# A nanobody against a bacterial GIY-YIG nuclease family protein

Target, a GIY-YIG nuclease family protein: MRTCYVYILSSQTRTLYVGVTSDLSRRMAEHRAKIGSRFAAKYNVTRLVHVESFDSISEAIIREKQIKGWRRSKKLALIRMHNPRWRDLADEP

Starting nanobody, numbered sequentially along the chain: QVQLQESGGGLVQAGGSLRLSCAASGSTSNIVNMGWYRQAPGKQRELLASITTGGVANYADSVKDRFTISRDNAKNTVYLQINSLKPEDTAVYYCNSRVLRRSLYVEDYWGQGTQVTVSS

All outcomes were computed from the interfaces of predicted structures, and nothing was measured.

## CDR2 and the surface around target E52 and H82

Round 1 tried T53S+V56I+A57T on the starting nanobody. Binder T53 lay against target H82 and hydrogen-bonded to it through its backbone, V56 rested on target F54 and R63, and A57 had no steady contact. The combination was predicted to be neutral and was not kept. The serine bonded to the backbone of target V51 but stopped packing on H82, and binder G54 lost its bond to target E52, so gains and losses may have cancelled.

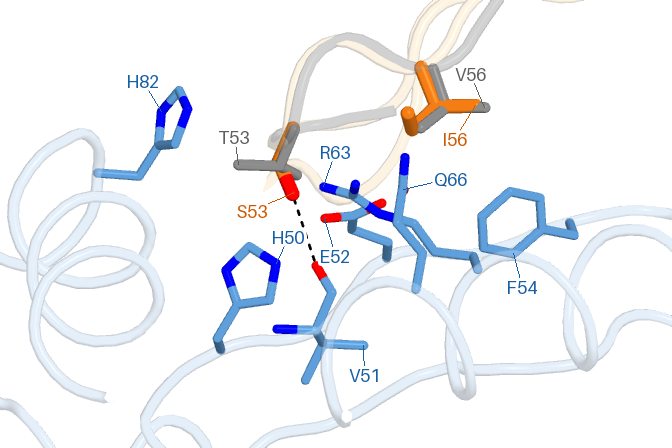
T53S and V56I near target V51, F54, R63 and H82, with old side chains gray, new ones orange and target residues blue. Only one of the repeated predictions is pictured each time, with dashes for its possible hydrogen bonds; some don't hold up in repeat predictions, and the text doesn't count them.

Round 2 replaced the same threonine beside target H82 with T53I. Predicted affinity was higher, and this became the incumbent. Isoleucine still leaned on the histidine, and its larger nonpolar surface probably suited the ring better.

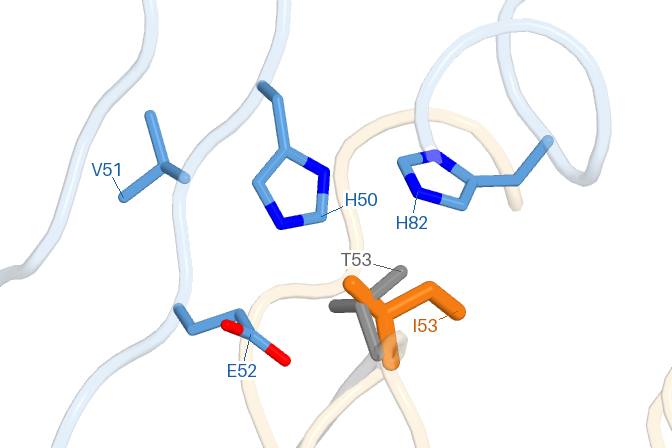
T53I beside target V51, E52 and H82.

Round 3 made I53V+N58Y+R101S, where the old residues touched target H82, E59 and, marginally, E92, respectively. The variant underperformed badly in silico. It could not be placed reliably on the target, and no single mutation could be blamed.

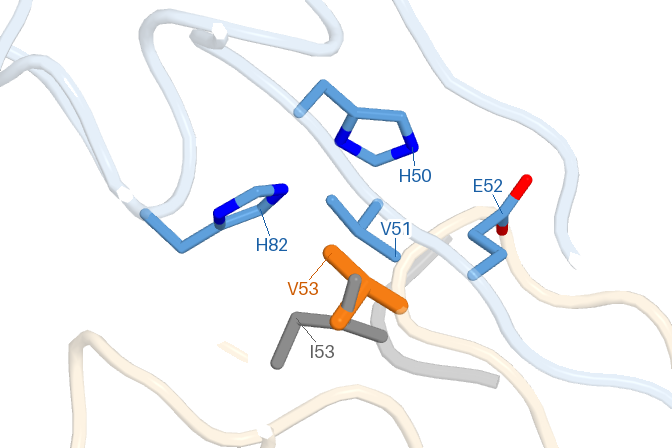
I53V laid onto the incumbent's pose, near target E52 and H82.

In round 4, T52N altered a threonine that hydrogen-bonded to target E52 and nestled against E52 and F54. Predicted affinity was much lower. Asparagine bonded to the backbone of target S53 instead and left F54, while binder N30, V32 and N33 lost hydrogen bonds, suggesting that the disturbance spread to CDR1.

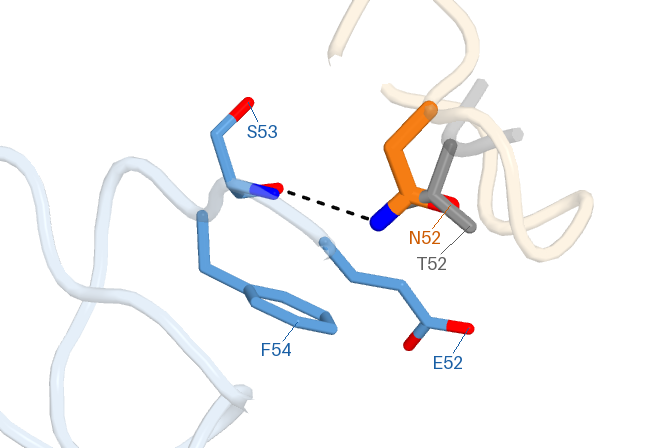
T52N with target E52, S53 and F54.

Round 5, T52V, swapped that threonine's hydroxyl for a methyl group. This was expected to hurt severely. Valine kept the packing but could not bond to target E52, and contacts with target R87 and between binder V56 and target F54 disappeared. Both replacements lacked the E52 bond, so the hydroxyl probably mattered.

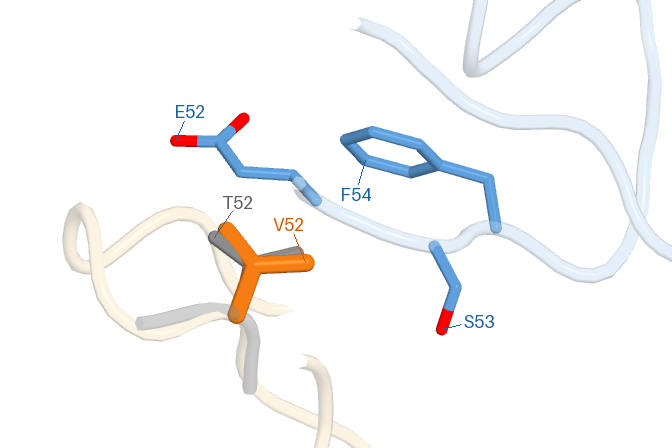
T52V against target E52, S53 and F54.

## Loop contacts with target S25, H82 and the C-terminal tail

Round 6 combined N30H+G54R+L104V. Binder N30 had bonded to target R87 and the G54 backbone to target E52, while L104 sat among target L24, S25, M28 and A90. The set was predicted to be strongly deleterious. No dependable binding mode emerged; crowding by arginine and poorer filling by valine were both possible causes.

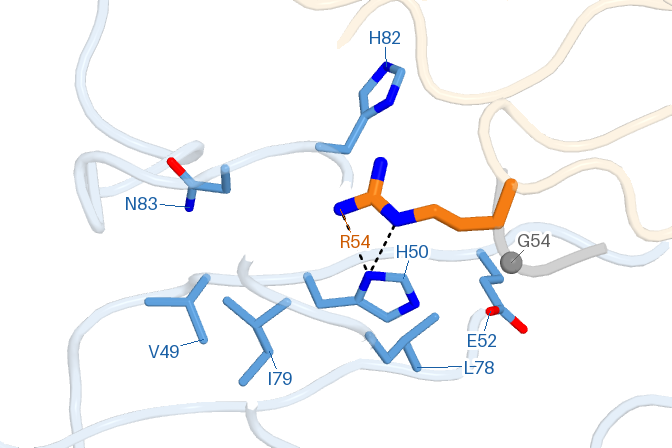
G54R near target H50, E52, L78 and H82.

Round 7 tested S103M at a serine that only grazed target S25. Predicted affinity was essentially unchanged, and the incumbent stayed. Methionine also just brushed S25, apparently finding nowhere to bury its extra length.

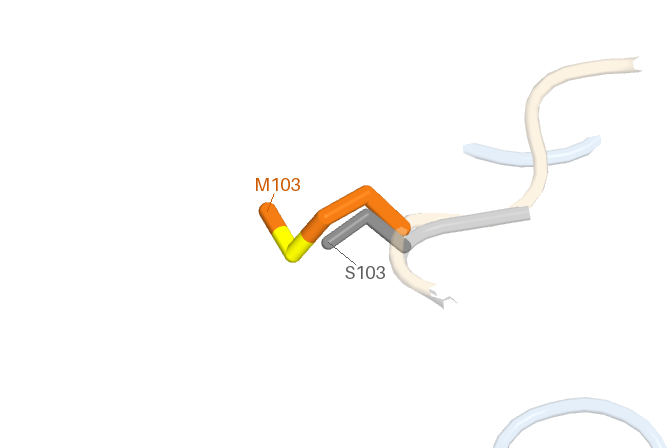
S103M, with no target residue near enough to be drawn.

Round 8 introduced I53K at the isoleucine resting on target H82. Predicted affinity was far lower. The model gave no trustworthy pose, but a charged, flexible side chain plausibly fitted poorly where a nonpolar one had been favored.

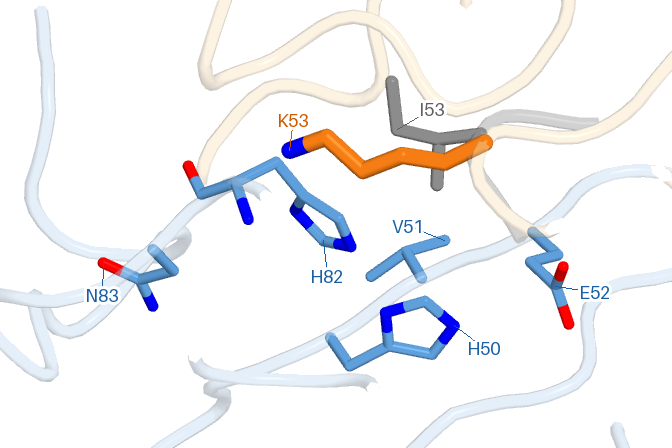
I53K laid onto the incumbent's pose, near target E52, H82 and N83.

Round 9 took N30H alone, replacing the asparagine bonded to target R87. The mutation was predicted to be beneficial and joined T53I in the incumbent. Histidine bonded to the backbones of target L89 and D91 and lay against L89 and P93. Binder S27 also reached P93, although S29 released target R87. The ring seemed to grip the tail by combining polar and packing contacts, and round 6's loss therefore probably involved G54R, L104V or both.

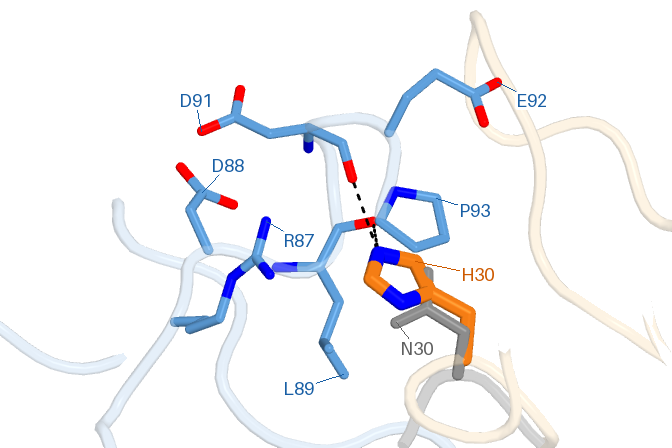
N30H among target R87, L89, D91 and P93.

## CDR1 and CDR3 across the target's strands, helix and tail

In round 10, L100W enlarged a leucine touching target L24 and L89. It underperformed the incumbent by a wide margin in silico. Tryptophan met target L24 and S25 instead, while binder L104 lost target L24, and S27 and R102 lost contacts with the tail. The bulky ring probably displaced its neighbors, at a cost that a new bond from R102 to target S25 did not repay.

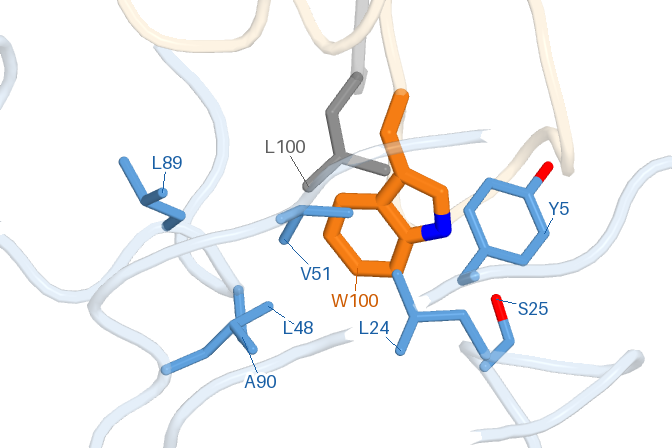
L100W near target L24, S25 and L89.

Round 11 made V32E, at a valine that touched target V51 and paired backbone to backbone with target S53. Predicted affinity was lower. Glutamate hydrogen-bonded to S53 but abandoned V51, suggesting that nonpolar contact was worth more here than added polar bonding.

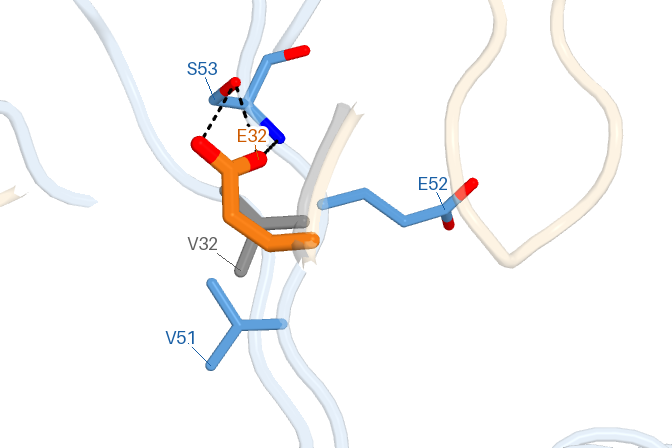
V32E beside target V51, E52 and S53.

Round 12 applied V32L+N33L+L104K to that same valine, the asparagine bonded to the backbone of target S53, and the leucine seated by target L24 and M28. Together they were expected to hurt greatly. No convincing complex was predicted. A lost hydrogen bond or a charge on a largely nonpolar patch could have been responsible, but neither was tested alone.

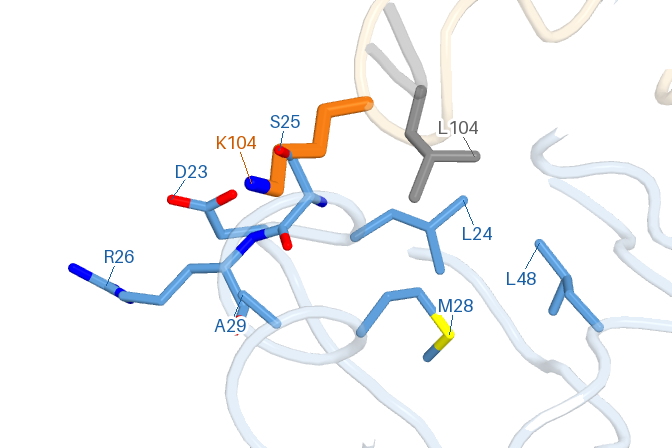
L104K laid onto the incumbent's pose, near target L24, S25 and M28.

Round 13, R98Y, replaced the arginine that formed a salt bridge with target D55. The change was predicted to be highly deleterious. Tyrosine merely skimmed target S53, with which binder N33 gained a bond and V32 lost one. Removal of the charge pair was the likely cause.

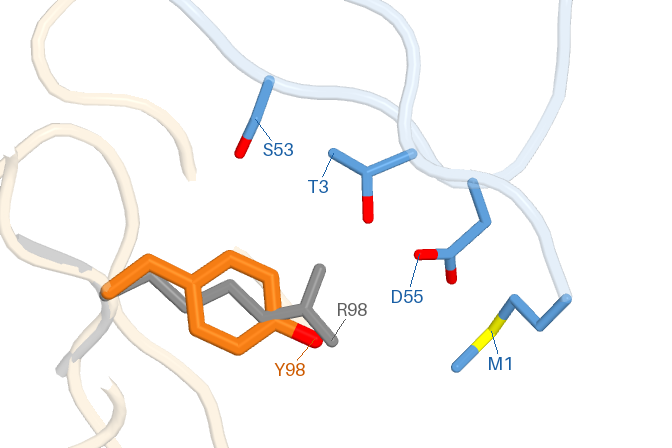
R98Y with target T3, S53 and D55.

In round 14, R102K altered an arginine that lay along target E92 and bonded to it through its own backbone. The swap was predicted to be neutral and was not adopted. Lysine preserved both contacts, so either long, basic side chain appeared to serve.

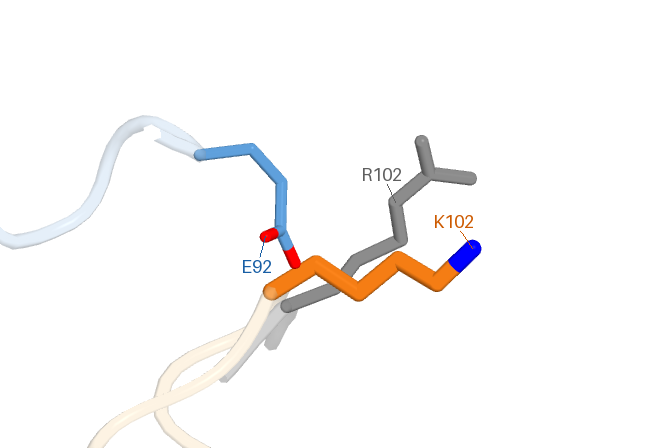
R102K next to target E92.

Round 15 brought V32I+S103G+V106Y. Binder V32 contacted target V51 and S53, the S103 backbone now bonded to target S25, and V106 rested on target Y5. The variant outperformed the incumbent in silico and replaced it. Isoleucine spanned target Y5 and V51, tyrosine reached target T3, and glycine scarcely met S25. Position 32 lost its backbone bond, but binder N33 and R98 gained bonds to target S53. Broader packing may have explained the gain, though no mutation could be credited individually.

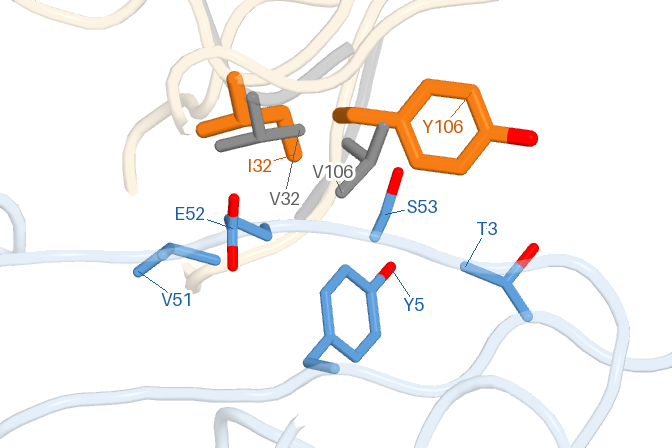
V32I and V106Y near target T3, Y5, V51 and S53.

Round 16 tried H30G at the histidine engaging target L89, D91 and P93. Predicted affinity was much lower. Glycine held no steady contact, and contacts shifted elsewhere, with binder N33 losing its bond to the backbone of target S53. Without a side chain here, the nanobody presumably lost an anchor on the tail.

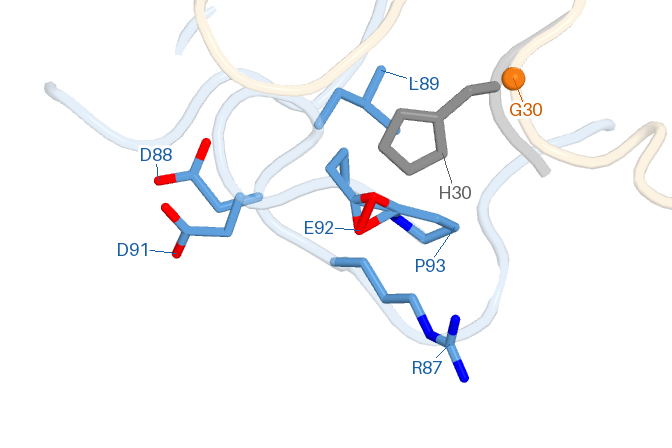
H30G alongside target L89, D91 and P93.

Round 17 made R98I, at the arginine now bonded to target S53 as well as paired with D55. This was expected to hurt substantially. Isoleucine found no lasting partner, and binder Y106 came away from target T3. As with R98Y, an uncharged residue seemed unable to stand in for the salt bridge.

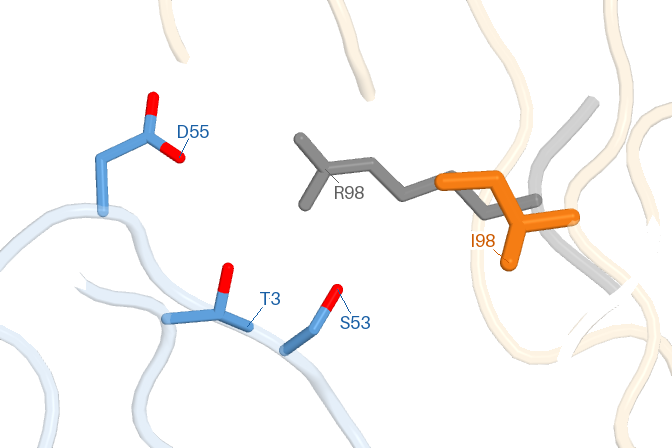
R98I near target T3, S53 and D55.

## The whole interface

The best design came from round 15 and carried N30H+V32I+T53I+S103G+V106Y. Its predicted affinity was far higher than the starting nanobody's, and its interface was modelled with confidence.

Final nanobody: QVQLQESGGGLVQAGGSLRLSCAASGSTSHIINMGWYRQAPGKQRELLASITIGGVANYADSVKDRFTISRDNAKNTVYLQINSLKPEDTAVYYCNSRVLRRGLYYEDYWGQGTQVTVSS

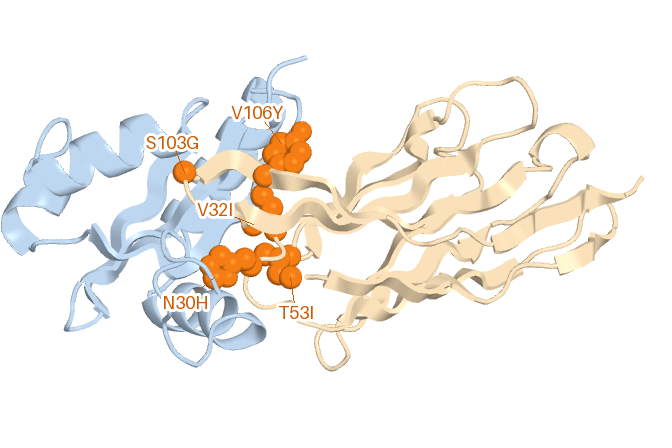
The final complex, with the target pale blue, the binder pale orange and side chains that differ from the start as orange spheres.

The predictions favored a few precise polar anchors on the binder: histidine at 30 for the target's tail, threonine at 52 for target E52 and F54, and arginine at 98 for target D55. Around these they favored medium-sized nonpolar side chains: isoleucine at 53 on target H82, valine or isoleucine at 32 on target V51, and leucine at 100 between target L24 and L89.

Binder N33, G54 and L104 looked worth keeping, although they were changed only in combinations, and G103 and Y106 were likewise supported only as part of a set. Lysine at 102 and methionine at 103 made little predicted difference. The predictions argued against lysine at 53, glutamate at 32, a bulky ring at 100, and any mutation that stripped an anchor of its hydrogen bonds or salt bridge.